The target was [Ribosomal protein bS18]-alanine N-acetyltransferase from an Oscillospiraceae bacterium.

Target sequence: MIIRKMTADHIKYAAEIEKECFVHPWSEQSLQGEMTKENSVFLMAFEDEKPVGYVGLSVVLDEGYMGNLAVLCDYRRQGIGKALMDELLEECRKLDLAFATLEVRESNTPAVKLYKGLGFEEIGRRRDYYKEPLEDALLLTKYFKEI

Starting minibinder: GIRELVFVVRTDELTQRIRFEVDDEGVRPMTVLDARARSGDPEVERILVERMMVYLYKAVKRAGAGLDAEALRAIRERVASRHATLESVEEVEE

Co-folded model of the target and the binder:
């Protein structure tokens, strides 16, 4: 498994991963728009040269706002999600970010466990944030600095 | 016991109603009850809500579990340094 920063050539692969993973996937156009922003961090995982997962982070000032962490169903439970997050967090440190924060379905126990194991803490929730099905979002944050 | 409070926090771009619970062991994670952003873009709203929650949560945790008048003043000062106004704090009896 190899993790690389995404290039424009990888956007179509991220879009295909989105379609497999989510009810309301991001389009190629939306992914391209986010990836071209200054200081954005987008990483893709490859297994035998096959794109199998990705993660994105939007940066505003010194603040990181994570998008989706997505791994193809057949490649889950192989440490790919953790490897993507480890690299993302290293990029956060290189950018000297104050925190990284994310939203996740409260029922997504594997992801919640992964994030908490990486030092993200639950700071709150948004009631009925997700649709189809209706579900609360947990707000998880990792602090890199005193704020 | 458990105290339940509702904060109303406002910036030029966002107003939020936030509920949280405080017990003898500290502040529990907060719940966004309502949020109104001036922007119509859902991604902008998401970032505005998340940003406010990150800073408010730290301010409340620093102030401590008692949430007395001195603690509330400290929270108000910290959110004001981030250009936000703590408009109201209401303790919920239920």
């Amino acid at each position: 498994m190899i993790i690389r920063k995404m290039t424009a050539d990888h956007i179509k692969y991220a879009a295909e991963i989105e379609k497999e993973c989510f009810v309301h996937p991001w389009s190629e156009q939306s992914l391209q728009g986010e990836m071209t922003k200054e200081n954005s961090v987008f990483l893709m995982a490859f297994e035998d040269e096959k794109p199998v997962g990705y993660v994105g982070l939007s940066v505003v000032l010194d603040e990181g706002y994570m998008g989706n962490l997505a791994v193809l169903c057949d490649y889950r439970r192989q440490g790919i999600g953790k490897a993507l997050m480890d690299e993302l967090l290293e990029e956060c440190r290189k950018l000297d970010l104050a925190f990284a924060t994310l939203e996740v379905r409260e029922s997504n126990t594997p992801a919640v466990k992964l994030y908490k194991g990486l030092g993200f803490e639950e700071i709150g929730r948004r009631r009925d944030y997700y649709k189809e099905p209706l579900e609360d979002a947990l707000l998880l944050t990792k602090y890199f600095k005193e704020i | 016991g458990i105290r339940e409070l509702v904060f109303v926090v406002r910036t030029d771009e966002l107003t939020q109603r936030i509920r949280f619970e405080v017990d003898d062991e500290g502040v529990r994670p907060m719940t966004v009850l309502d949020a109104r952003a001036r922007s119509g873009d859902p991604e902008v709203e998401r970032i505005l809500v998340e940003r406010m929650m990150v800073y408010l949560y730290k301010a409340v945790k620093r102030a401590g579990a008692g949430l007395d008048a001195e603690a509330l003043r400290a929270i108000r000062e910290r959110v004001a340094s981030r250009h936000a106004t703590l408009e109201s704090v209401e303790e919920v009896e239920e």

All structures and outcomes here were predicted rather than measured, and real binding may differ.

## Candidate 1: T31Y+I47F+R51Y+M53Y

In the starting design, the first incumbent, binder T31 lay against target R125, I47 against target Y65 and M53 against target L139, while R51 formed a salt bridge with target E63. The candidate was expected to be a far weaker binder and was dropped. All four aromatic residues found contacts, but the binder shifted, losing a backbone hydrogen bond to target I123 and a salt bridge to target R126. The combined bulk probably did not fit the original arrangement.

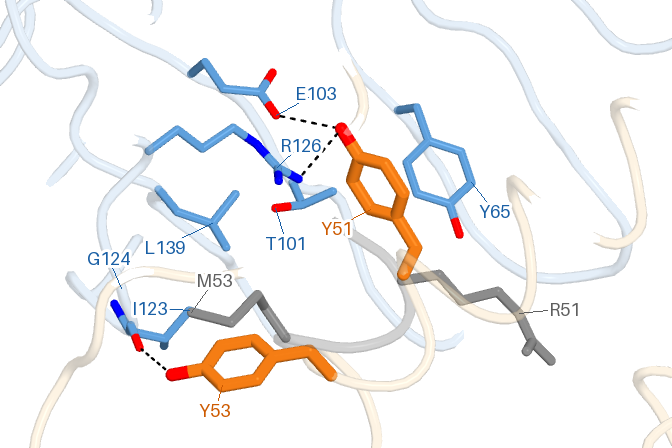
R51Y+M53Y near target Y65, E103, I123 and L139, with old side chains gray, new ones orange and target residues blue. Throughout, dashed lines are the polar contacts of just the one model drawn; the text counts only contacts that most of the models share.

## Candidate 2: E45R+Y55F

Binder E45 paired with target R126, and binder Y55 hydrogen-bonded to target E63 while touching target F99 and I147. Predicted binding was about the same, so the incumbent stayed. Neither new residue kept a lasting contact, which suggests that the old ones were dispensable or were offset by gains such as a salt bridge from binder D41 to target K37.

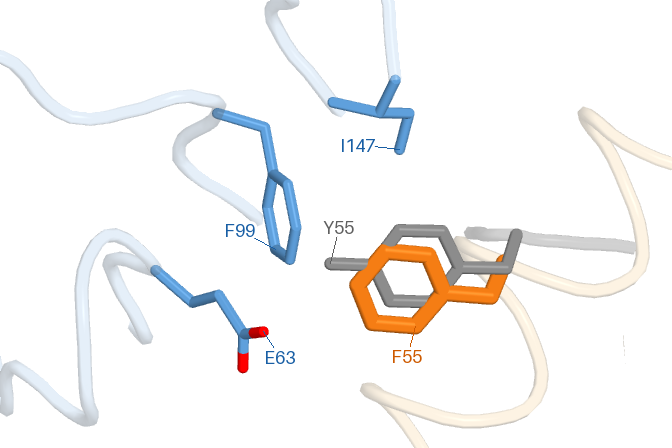
Y55F beside target E63, F99 and I147.

## Candidate 3: T31Q

T31, on the binder's third strand, rested against target R125. This candidate was expected to be neither a stronger nor a weaker binder and was not kept. Glutamine only grazed that arginine, which probably mattered little because the strand attached largely through its backbone.

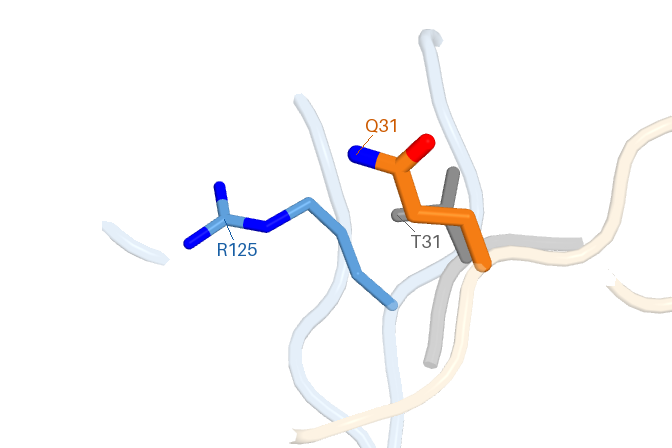
T31Q next to target R125.

## Candidate 4: R19Y+R46E+Y55Q+R62E

Binder R19 sat near target R127, R46 touched target E103, Y55 bonded to target E63, and R62 held target E146 and I147. A far weaker binder was expected, and the changes were discarded. Binder E46 gained bonds to target R126 and Y129 but put a negative charge beside target E103, while binder E62 lost the old salt bridge. Either could have contributed, though neither was tested alone.

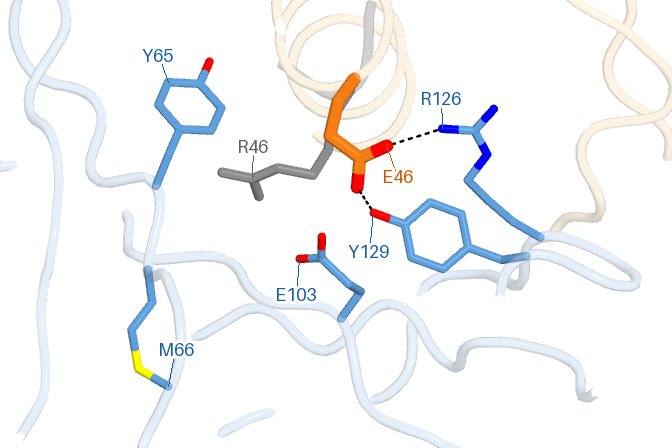
R46E among target E103, R126 and Y129.

## Candidate 5: K61M

K61, on the binder's first helix, had no stable contact with the target. The expected binding strength hardly moved, and the incumbent remained. Methionine found no partner either, which likely explains the indifference.

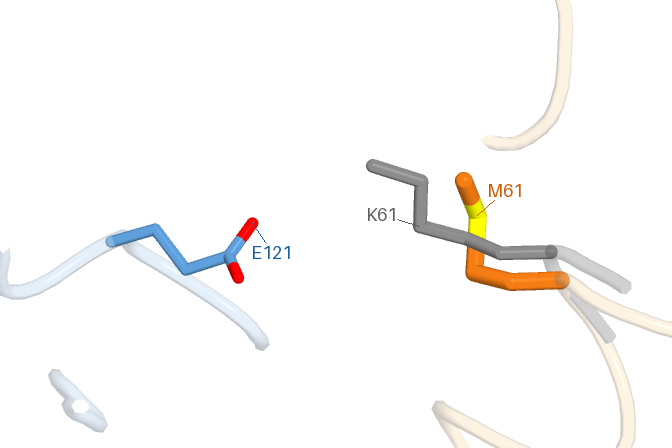
K61M shown with target E121.

## Candidate 6: L33I+E50T

Binder L33 brushed target R127, and E50 on the first helix lay against target Y65, T101 and the similarly charged E103. The pair was expected to make a comparable binder and was not adopted. Threonine hydrogen-bonded to target E103, which also gained a salt bridge from binder R46. Lost packing at binder R51 and V54 may have cancelled the relief from repulsion.

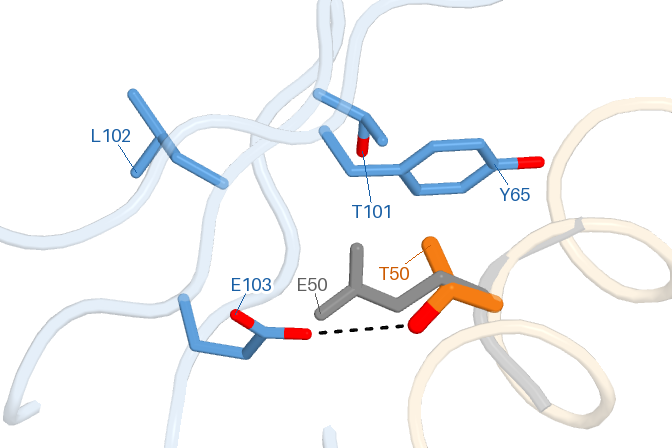
E50T facing target Y65, T101 and E103.

## Candidate 7: M30V+L33Q

The backbone of binder M30 hydrogen-bonded to target I123 and R125, while binder L33 just reached target R127. The candidate was expected to be a weaker binder and was set aside. Binder V30 kept only the bond to target R125, Q33 made no lasting contact, and binder V32 and E45 let go of target R126. A disturbed strand pairing was a plausible cause.

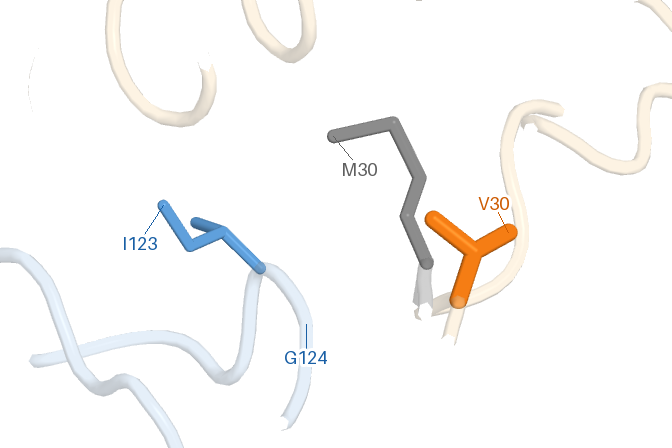
M30V alongside target I123 and G124.

## Candidate 8: E50D+Y55R+Y57R+K58I

Along the binder's first helix, E50 touched target Y65, T101 and E103, Y55 bonded to target E63, Y57 met target I123, and K58 met target Y143 and I147. The expectation was a weaker binder, leaving the incumbent in place. Binder D50 remained close to the charge of target E103 but no longer reached target T101, and binder R55 paired with target E63 without the old ring's packing. Less packing with no relief from repulsion may explain the result.

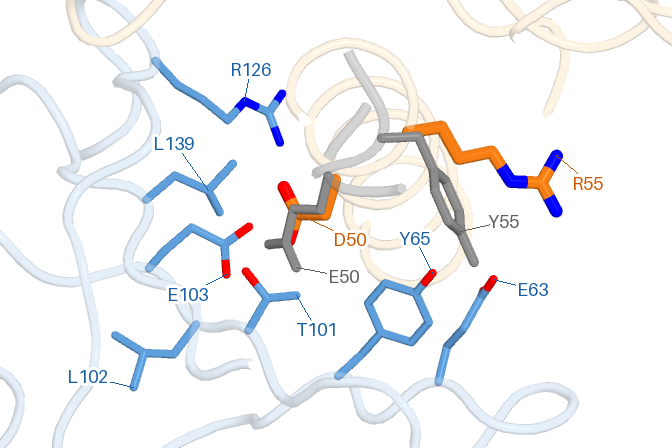
E50D+Y55R near target E63, Y65, T101 and E103.

## Candidate 9: P29R

P29, on the binder's third strand, sat against target E122 and I123. This change was expected to give a stronger binder, and the candidate became the incumbent. Arginine lay along target R125 despite their like charges. Binder V32 gained a backbone hydrogen bond to target R127, while binder M30 traded its bond to target I123 for packing. Removing the rigid proline may have let the strands pair more comfortably.

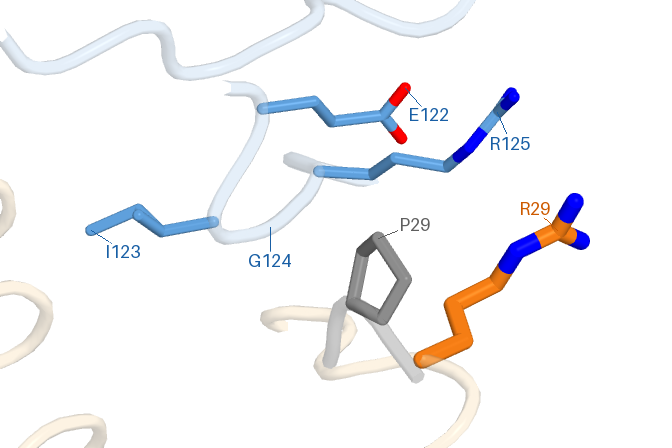
P29R beside target E122, I123 and R125.

## Candidate 10: I47M+E50T

Binder I47 touched target Y65, and binder E50 contacted target Y65, T101, E103 and L139. Against the new incumbent, a weaker binder was expected, so neither change was kept. Methionine extended to target V60, and threonine again bonded to target E103. Since E50T had been tolerated in candidate 6, the flexible methionine was the likelier cause, although the backgrounds differed.

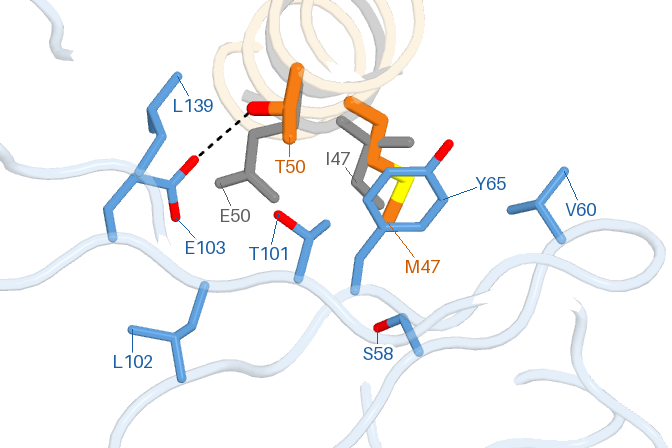
I47M+E50T with target V60, Y65, T101 and E103.

## Candidate 11: L33H+R51G

Binder L33 leaned on target R127, while binder R51 touched target Y65 and paired with target E63. The candidate was expected to be an equivalent binder and was not carried forward. Histidine preserved the leucine's contact, whereas glycine lost the salt bridge. That bridge was apparently not essential, perhaps because binder R46 gained one with target E103.

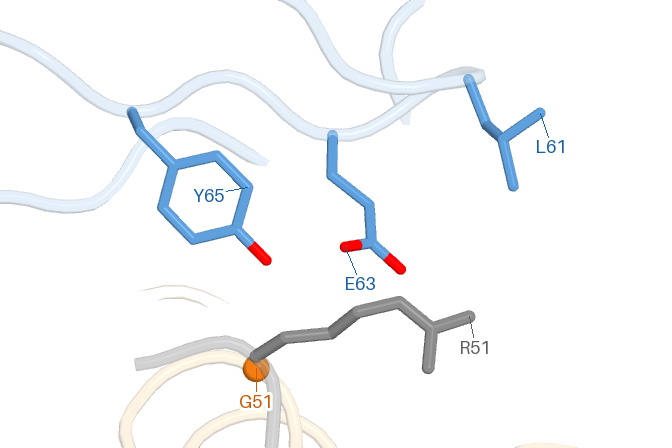
R51G near target L61, E63 and Y65.

## Candidate 12: E50L+K58P

Binder E50 still sat among target Y65, T101, E103 and L139, and binder K58 lay on target Y143 and I147. A stronger binder was expected, and both changes joined P29R in the incumbent. Leucine and proline kept those same neighbors, and binder R46 formed a salt bridge with target E103. Leucine plausibly filled the site without the acid's repulsion, but its effect was not separated from the proline's.

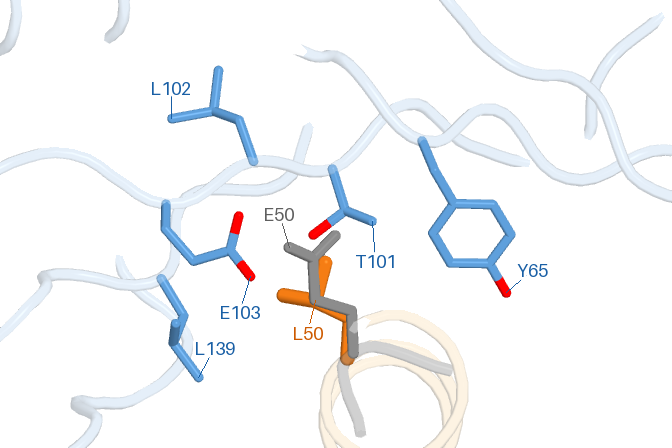
E50L among target Y65, T101, E103 and L139.

## Candidate 13: T31Y+I47M+V54F+Y55I

Binder T31 touched target R125 and R127, I47 met target Y65, and Y55 bonded to target E63. Binder V54 nestled among target F99, T101, I123, T141 and Y143. The candidate was expected to be a far weaker binder and was rejected. Of the valine's neighbors, phenylalanine retained only target F99 and Y143, and binder Y57 and P58 stopped packing against the latter. Binder I55 made no stable contact. The phenylalanine may have been too large, though T31Y and I47M had also appeared in earlier setbacks.

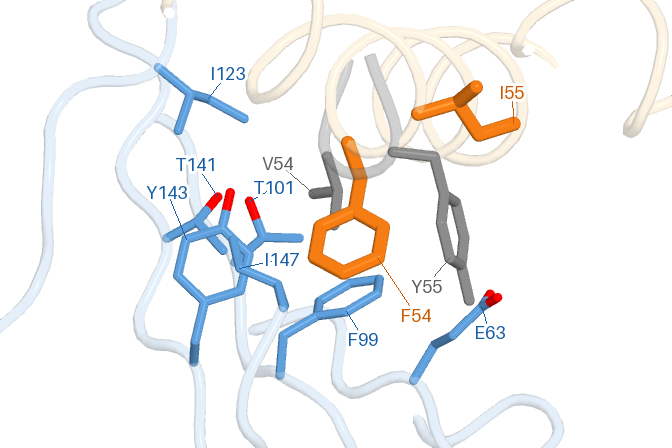
V54F+Y55I facing target E63, F99, T141 and Y143.

## Candidate 14: R17L+R29Y+V49I+L50F

Binder R17 was near target R127, R29 lay on target R125, V49 on target R126, and L50 among target Y65, T101, E103 and L139. These changes were expected to yield a weaker binder, and the incumbent stood. Phenylalanine additionally reached target L102, but binder V54 lost target T101 and binder Y55 lost target E63 and F99. The larger ring may have nudged the helix away.

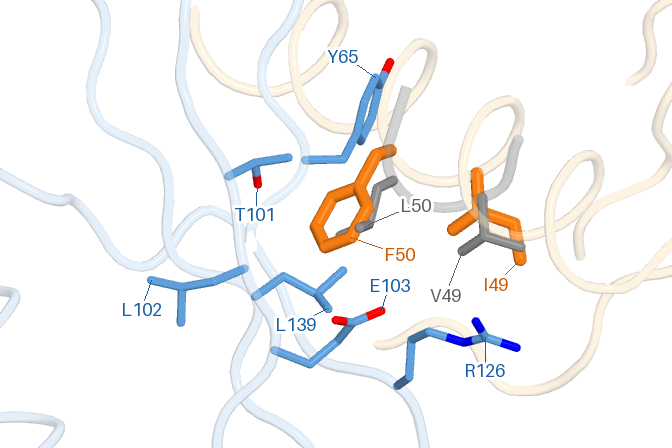
V49I+L50F near target Y65, L102, R126 and L139.

## Candidate 15: Y57N+R76L+H83L+A84S

Binder Y57 hydrogen-bonded to target E121 and touched target I123 and Y143. The other three residues, in or just after the binder's second helix, had no regular target contact. The candidate was expected to be a stronger binder and replaced the incumbent. Asparagine stayed against target I123 and hydrogen-bonded to target Y143, while binder R82 bonded to the backbone of target I147 and binder E94 paired with target R127. Only Y57N acted directly at the interface, but the others may have helped by repositioning the end of the chain.

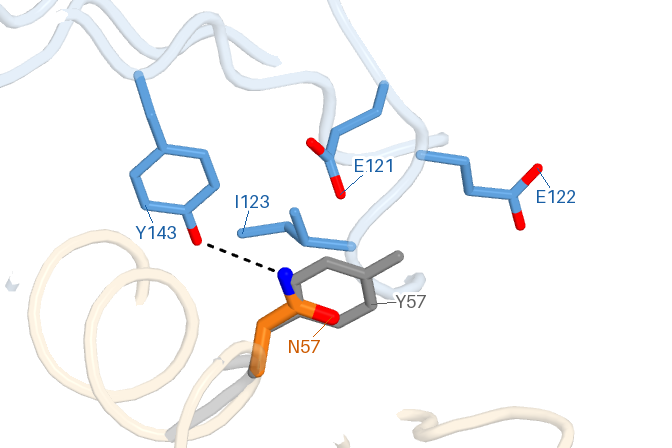
Y57N beside target E121, I123 and Y143.

## The final design

Candidate 15 was the best overall and was expected to be a far stronger binder than the start. It carried P29R+E50L+Y57N+K58P+R76L+H83L+A84S.

Final sequence: GIRELVFVVRTDELTQRIRFEVDDEGVRRMTVLDARARSGDPEVERILVLRMMVYLNPAVKRAGAGLDAEALRAILERVASRLSTLESVEEVEE

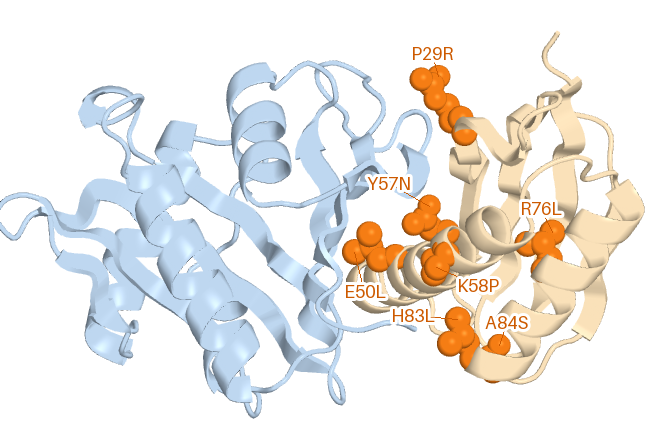
The final complex, with the target pale blue, the binder pale orange and side chains that differ from the start as orange spheres.

## What the predictions favored

The predictions favored a binder strand, residues 30 to 32, paired backbone to backbone with target R125 to R127. Arginine was preferred to proline at binder position 29, the only improvement traced to a single change.

The binder's first helix carried most of the remaining interface, and the favored designs used medium or small aliphatic side chains there: I47 on target Y65, L50 beside target T101 and E103, and V54 among target F99, I123 and Y143. Around these, binder R46 offered a positive charge to target E103, N57 offered a hydrogen bond to target Y143, and P58 rested against target Y143 and I147. The polar contacts of binder E45, R51 and Y55 appeared more expendable.

The predictions argued against acids at binder positions 46 and 50 near target E103, against replacing I47, and against aromatic bulk at binder positions 31, 50, 53 and 54. Each of these cautions was inferred from changes made in combination.